# Designing an antibody Fv against a Bacteroidales Ig-like domain

The target was a bacterial Ig-like domain-containing protein from Bacteroidales.

Target sequence: MGFPIDSLKIEWRNNTDSRVFFGEWFEIQRKENGLWKELSIDTKYMNDGRCEIVFNMIAYILEASSTCNDVVKPWFYGKNLGPGIYRLAKTFSFDNKEEQDTAYIEFEIR

Starting Fv, with heavy (HC) and light (LC) chains each numbered sequentially: VH: EVQLVESGGGLMRPGGSLKLSCAASGFTIRDYLMSWVRQTPEKRLEWVAYIFEKPDFTYYADTEKGRFTISRDNAKNTLYLQLSSLKIEDTAMYYCVRGNQVLYGILYWGQGTSVTVSS VL: DIKMTQSPSSMYASLGERVTFTCKASQDIELNLSWFQQRPGKSPKTLIYRSTNLKDGVPSRFSGSGSGQDYSLTISSLEYEDMGVYFCLQVYNNYLTFGGGTKLELK

Predicted structure:
């Protein structure tokens, strides 16, 4: 992937017998010295909490034994999402479970 | 065990300011969507604000009209609600609540702290 | 803006009776509905999330159903500790909207 990026296309695969739910929330972490570190929001996109909603509060359904496409738009990281090795974190839950789990996908920006 | 304990409520005059606190235990507050919900004297439940776990994006109900600020201190495992320019209609029991970014709801409720605004 | 309607405001029922609460959304909320119980003098307690899922520790006599705009909470056999007010909540859009509540009283 090249710099700058405006979207990441991902595919969910549910190989289980259970329905899966996921939302719009995501986080990107940068690999630094062999460790995954949180990536800061670009200061030019920071606000006092009075502006546009970044994540809609919507849960999407992925049926058992199915796949779907998802797109994340990491615009609020801005210049902080430059060349490097990263991972995307997405949360999900199985039907009838109140605890959430996290899925990761690694990617590189050149 | 998840526990949420609110404090900082009290009696205020219109135009005053007050900071509510919610001490969380049994979980790391940084990892969850947190919110404030209030219950009016008429027993109506109203959402006030929520904050995403990370990045710390915040959202507010239109009814507070920019008078309230939600924040948290991850080192103290504590959620805050700063109330400013208080009005009589802000009188309510204020609850700290925990959800998550997948279920988008209220899974745990605190005990509540009472705010009364009267002249 | 999504409006949540709970009607009636009060219900009367006898111990052991099957009780059903209803909640109607002004639009399709795609199962994004939760139910809460508030016993007298207590904070609310979550019963059901995402229309049908029983929160851990909630008795199995509670169940949720519905889809689209119409949702129900059922108590299969009413017990004394079930008295209180029952609220629904939609979380479909970016704003949380509660129903007005239905008070359950012993007949």

All structures and binding changes here were predicted by computer, and none was measured.

## Round 1: HC Y59→D + HC Y108→L

HC Y59, in CDR-H2, rested against target I53 and hydrogen-bonded to the backbone of V54 and F55. HC Y108, in CDR-H3, hydrogen-bonded to target E98.

The predicted effect was negative, so the starting design remained the parent sequence. Neither new residue kept a steady contact. Aspartate was probably too short to stand in for tyrosine, and leucine has no hydrogen-bonding side chain, but the two costs could not be separated.

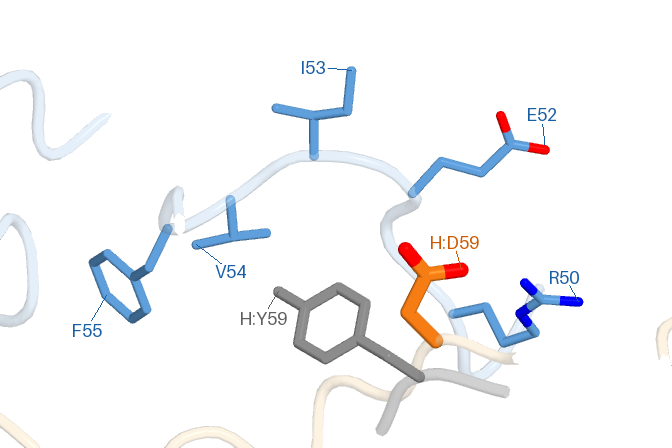
HC Y59→D near target I53, V54 and F55, with the old side chain gray, the new one orange and target residues blue. Here and below, any dashes link polar atoms that lie close in one sampled model; the text counts only contacts that most of the models share.

## Round 2: HC P55→G + LC L96→I

HC P55, in CDR-H2, lay against target I41 and F76, while LC L96, in CDR-L3, touched target M57.

The predicted effect was neutral, and the parent sequence stayed. Isoleucine still reached M57, whereas glycine gave up the proline's contacts. New interactions may have compensated, including a backbone hydrogen bond from HC D56 to target C51 and a salt bridge from HC K65 to target E52.

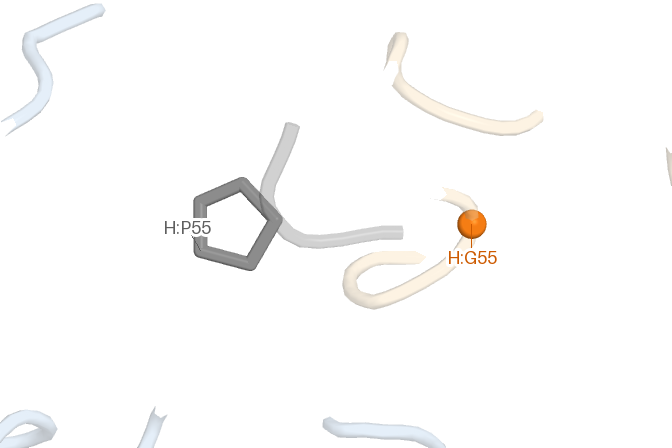
HC P55→G, with the old binder laid onto the new pose and no target residue close enough to draw.

## Round 3: HC R30→Y + LC R50→K

HC R30, in CDR-H1, formed a salt bridge with target E38. LC R50, in CDR-L2, leaned on target F21.

Predicted binding hardly moved, and neither replacement was kept. Tyrosine still hydrogen-bonded to E38, and lysine retained F21 while adding a hydrogen bond to the target A59 backbone. Each apparently covered enough of its predecessor's job.

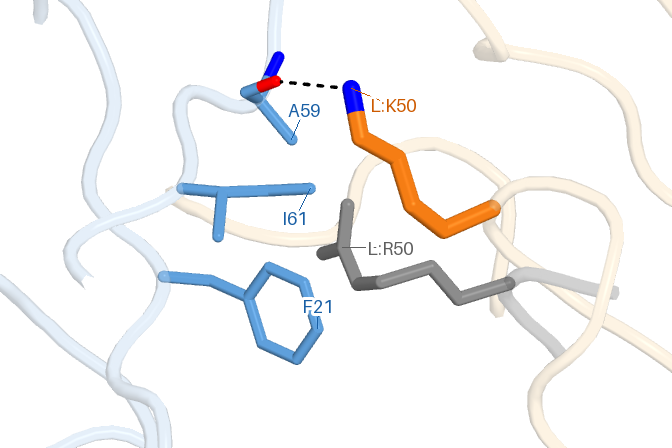
LC R50→K beside target F21, A59 and I61.

## Round 4: HC F57→E + LC L31→P + LC D56→E

HC F57, in CDR-H2, sat among target I41, V54, F55 and F76. LC L31, in CDR-L1, had no steady contact. LC D56, in CDR-L2, bonded to target E98 through its backbone, despite their like charges.

This set had a negative predicted effect and was dropped. HC E57 found backbone hydrogen bonds at target V54 and F55 but lost I41 and F76. LC P31 made no steady contact, and LC E56 preserved both the bond and the charge conflict. Putting a carboxylate into a hydrophobic patch was the likeliest cost.

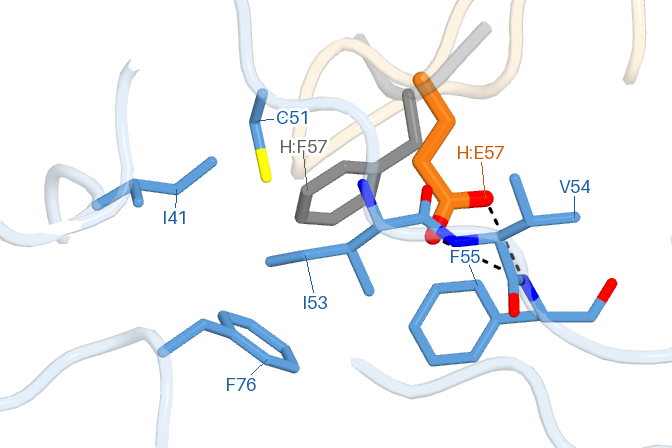
HC F57→E with target I41, V54, F55 and F76.

## Round 5: HC E53→P + LC N32→F

HC E53, in CDR-H2, lay against target W25. LC N32, in CDR-L1, only grazed target A59.

Here the predicted effect was positive, and both replacements entered the parent sequence. Proline stayed against W25 and gained a backbone hydrogen bond to it, while phenylalanine made firmer contact with A59. HC R30 also took over the salt bridge to target E27 from HC K54. Nonpolar rings plausibly suited these nonpolar partners better, though neither replacement was tested alone.

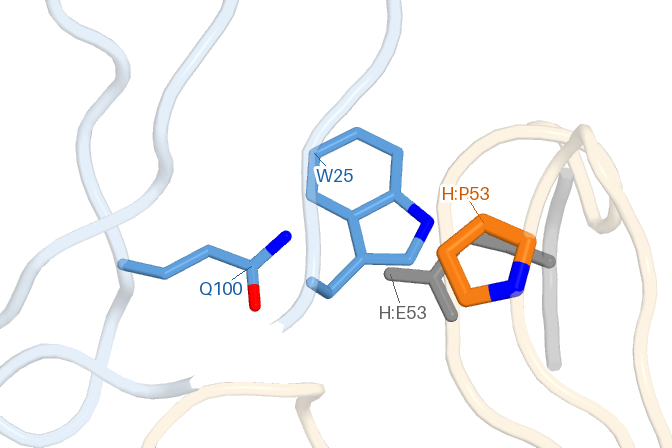
HC E53→P next to target W25 and Q100.

## Round 6: HC F52→Y + HC V102→P + LC Y92→N

HC F52, in CDR-H2, touched target W25, F55 and M57. HC V102, in CDR-H3, contacted target F21, F22, T91 and F92. LC Y92, in CDR-L3, brushed target M57 and I58.

The trio's predicted effect was positive, making this the new parent sequence. Tyrosine kept W25 and F55, proline settled against F21, F22 and A59, and asparagine had no steady contact. The backbone of HC Q101 gained hydrogen bonds to target S93 and Q100. Proline may have held CDR-H3 in a favorable shape, but the credit belonged to the set.

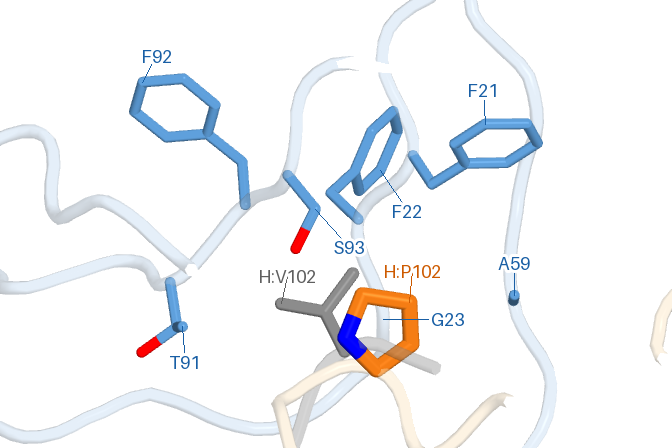
HC V102→P among target F21, F22, A59, T91 and F92.

## Round 7: HC T58→V + HC R98→N + LC N94→D

HC T58, in CDR-H2, skimmed target R50 and I53. HC R98, at the base of CDR-H3, formed a salt bridge with target E99. LC N94, in CDR-L3, hydrogen-bonded to target N56 and the M57 backbone.

A strongly negative predicted effect left the parent sequence in place. Valine gained contact with R50, but HC N98 no longer reached E99, and LC D94 lost the hydrogen bonds. Removing a positive charge and adding a negative one probably suited this acidic target poorly.

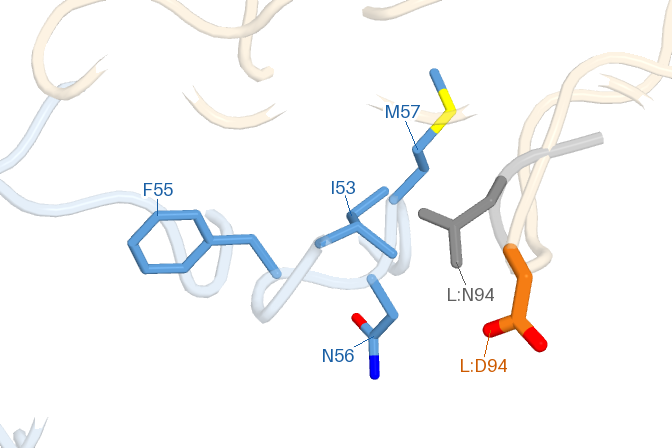
LC N94→D beside target N56 and M57.

## Round 8: HC Y50→T + HC Y52→W + LC N94→S

In CDR-H2, HC Y50 touched target M57, and HC Y52 touched target W25 and F55. LC N94 bonded to target N56 and M57.

The predicted effect came out neutral, so nothing was carried forward. Threonine kept M57, tryptophan extended its reach to N56 and M57, and serine bonded to the target F55 backbone instead. The larger ring may have made up for its smaller neighbor, and LC 94 did not appear to need asparagine specifically.

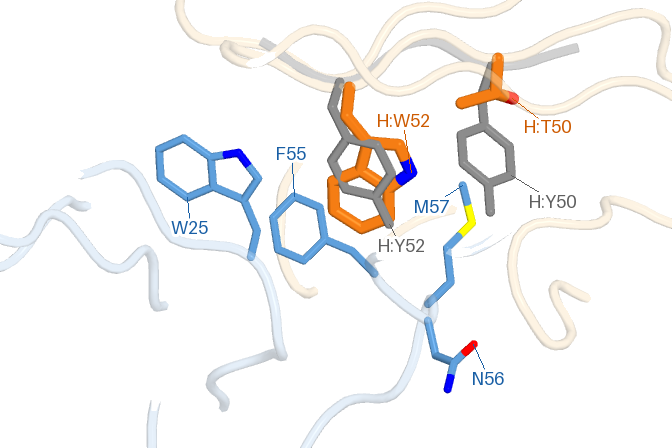
HC Y52→W + HC Y50→T facing target W25, F55, N56 and M57.

## Round 9: HC R30→H + LC K55→H + LC N93→V

HC R30 formed salt bridges with target E27 and E38, as did LC K55, in CDR-L2, with target E98. LC N93, in CDR-L3, had no steady partner.

The predicted effect was strongly negative, and the set was discarded. The histidines hydrogen-bonded to E38 and E98 but formed no salt bridges, and valine made only glancing contacts. Histidine is mostly uncharged at neutral pH, so weaker electrostatic attraction was the likely explanation.

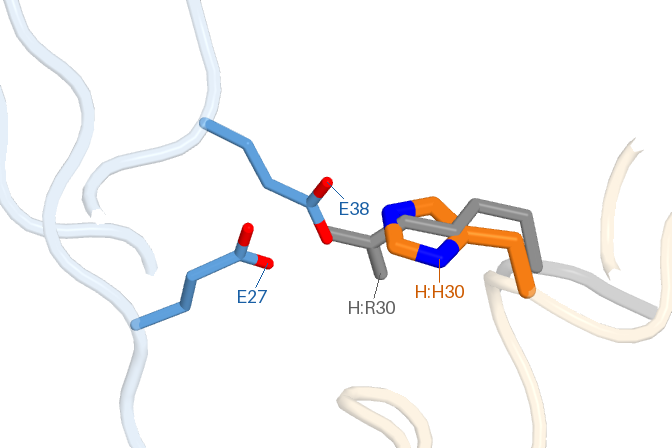
HC R30→H near target E27 and E38.

## Round 10: HC Y32→R + LC V91→L

HC Y32, in CDR-H1, hydrogen-bonded to target E99 and rested on Q100. LC V91, in CDR-L3, contacted target M57.

These replacements were not kept, as their predicted effect was strongly negative. Arginine retained Q100 but formed no salt bridge with E99, and leucine only brushed M57 and I58. Positive charge near an acid was apparently not enough without the right geometry, although the contacts did not fully explain so large a drop.

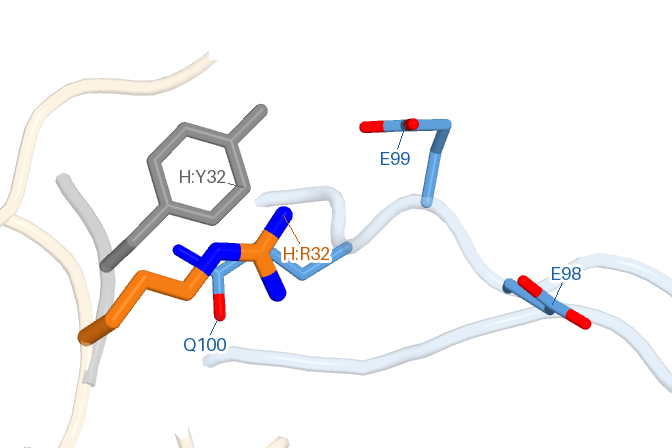
HC Y32→R alongside target E98, E99 and Q100.

## Round 11: HC F57→S + HC L103→Y + HC Y104→I

HC F57 now nestled among target W25, I41, C51, V54, F55 and F76. In CDR-H3, HC L103 touched target M57, and HC Y104 hydrogen-bonded to target S93.

The model predicted a negative effect, and the parent sequence stood. Serine bonded to the target I53 backbone but kept only F55 from the ring's contacts. Tyrosine held M57, while isoleucine lost the S93 bond. As in round 4, a backbone hydrogen bond seemed a poor exchange for aromatic packing.

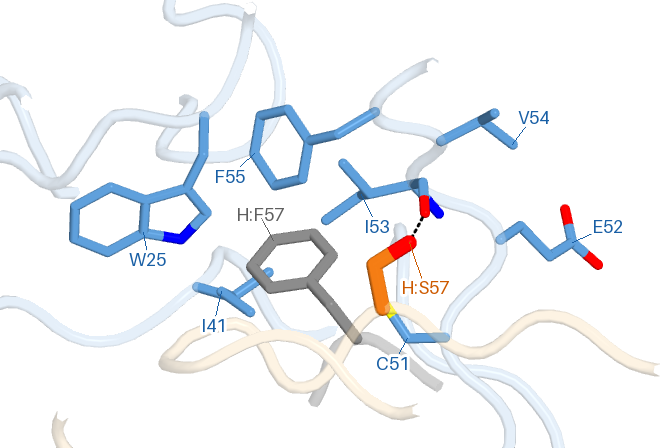
HC F57→S with target W25, I41, I53, V54 and F55.

## Round 12: HC D31→E + HC Y59→F

HC D31, in CDR-H1, bonded to target Q100 through its backbone. HC Y59 by now touched only target I53.

The predicted effect was negligible, and the pair was not adopted. Glutamate kept the Q100 bond, as expected for a main-chain interaction. Phenylalanine had no steady contact, suggesting that HC 59 contributed little directly in this parent sequence.

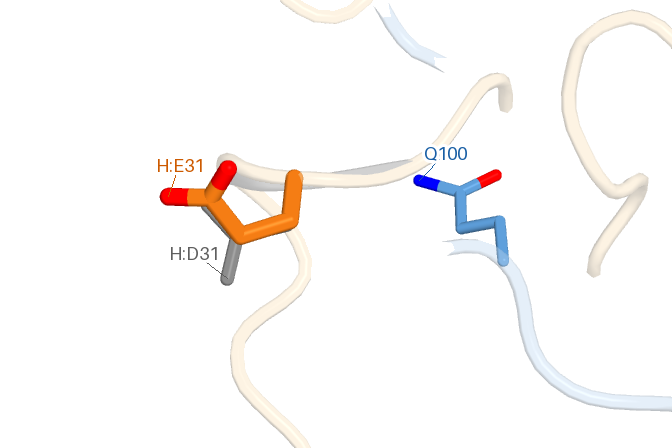
HC D31→E beside target Q100.

## Round 13: HC R30→N + HC D56→F

HC R30 paired with target E27 and E38. HC D56, in CDR-H2, touched target I41 and shared a backbone hydrogen bond with C51.

Together the replacements gave a negative predicted effect and were dropped. Asparagine reached neither glutamate, and phenylalanine lost I41 and C51, merely grazing E38. The missing salt bridges, a shifted CDR-H2 backbone or both could have been responsible.

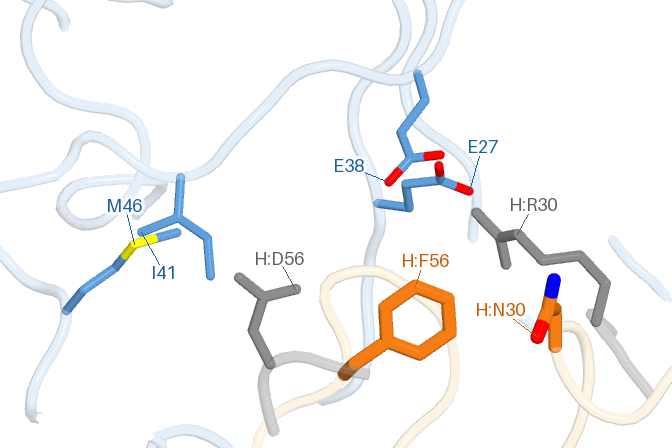
HC D56→F + HC R30→N near target E27, E38, I41 and M46.

## Round 14: HC D56→S + HC F57→I + HC Q101→H

HC D56 contacted target I41 and C51, next to HC F57 in its hydrophobic patch. HC Q101, in CDR-H3, lay against target W25 and T91, with backbone bonds to S93 and Q100.

The predicted effect was negative by a wide margin, leaving the parent sequence unchanged. Serine had no steady contact, isoleucine reached only target I53 and F55, and histidine lost the S93 bond. Hydrophobicity alone seemed unable to replace the phenyl ring's reach, though the other replacements may have shared the cost.

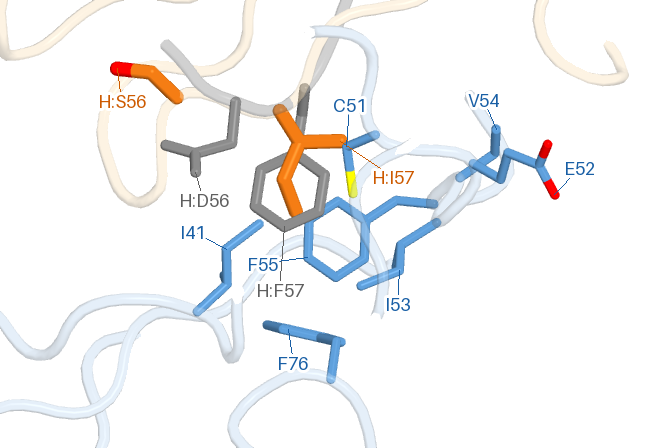
HC F57→I + HC D56→S with target I41, C51, I53, F55 and F76.

## Round 15: HC Y59→F + LC R50→N

HC Y59 touched target I53. LC R50 contacted target F21, formed a salt bridge with D95 and bonded to the backbone of F94, D95 and K97.

The predicted effect was neutral, and the parent sequence was retained. Phenylalanine kept I53 this time, while asparagine only skimmed F21 and D95. The contacts did not explain why losing the arginine's network cost so little.

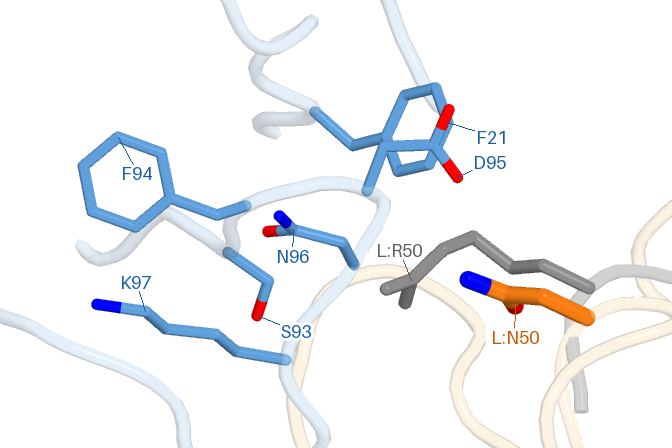
LC R50→N near target F21, F94, D95 and K97.

## Round 16: HC R30→N + HC Y52→F + LC N93→E

HC R30 bridged target E27 and E38, HC Y52 rested on target W25 and F55, and LC N93 had no steady contact.

With a negative predicted effect, this set was also left out. Phenylalanine preserved the ring contacts, and glutamate gained contacts with target N56, M57 and I58, but asparagine only grazed E38. The lost salt bridges and added negative charge probably outweighed those gains.

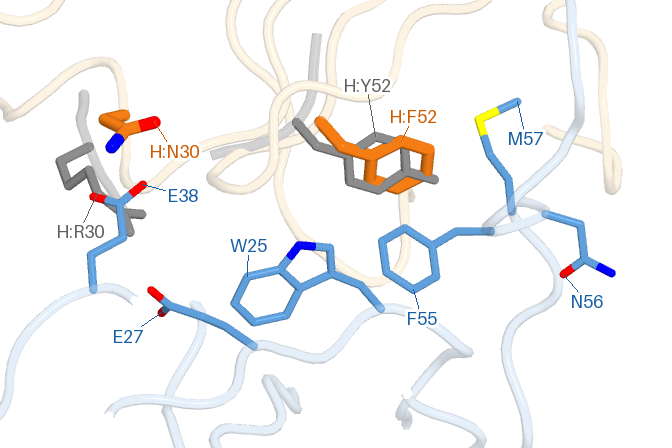
HC Y52→F + HC R30→N with target W25, E27, E38 and F55.

## The final design and what the target favored

The best design came from round 6 and carried HC F52→Y + HC E53→P + HC V102→P + LC N32→F + LC Y92→N. Its predicted binding was far better than at the start, and its interface was modelled with confidence.

Final sequence: VH: EVQLVESGGGLMRPGGSLKLSCAASGFTIRDYLMSWVRQTPEKRLEWVAYIYPKPDFTYYADTEKGRFTISRDNAKNTLYLQLSSLKIEDTAMYYCVRGNQPLYGILYWGQGTSVTVSS VL: DIKMTQSPSSMYASLGERVTFTCKASQDIELFLSWFQQRPGKSPKTLIYRSTNLKDGVPSRFSGSGSGQDYSLTISSLEYEDMGVYFCLQVNNNYLTFGGGTKLELK

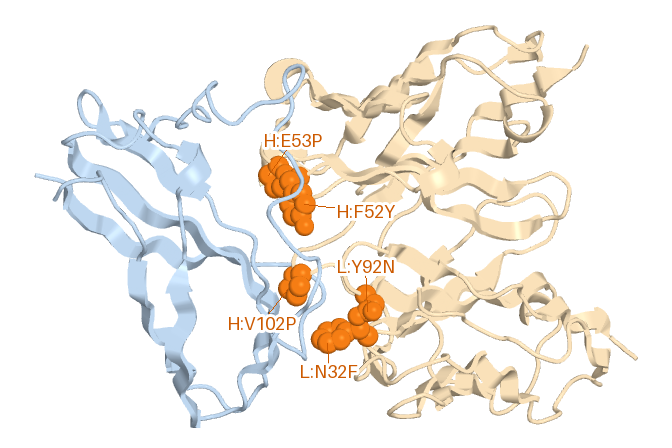
The final complex, with the target pale blue, the binder pale orange and side chains that differ from the start as orange spheres.

Because replacements always came in groups, the lessons for single positions were inferences. The predictions favored phenylalanine at HC 57 against the target patch around I41, V54, F55 and F76, with HC D56 beside it, and an aromatic ring at HC 52 against W25 and F55. They also favored the sets that put proline at HC 53 against W25, and HC P102 and LC F32 against F21 and A59.

Around this core, the predictions favored HC R30 at target E27 and E38, HC R98 and HC Y32 at E99, and LC K55 at E98. Tyrosine at HC 30 was tolerated early, before the E27 bridge appeared. LC R50 proved replaceable, as did the hydroxyl of HC Y59.

The changes to avoid, by these predictions, were giving up the ring at HC 57, trading the basic residues at HC 30, HC 98 or LC 55 for histidine or asparagine, and adding acidic side chains to CDR-L3.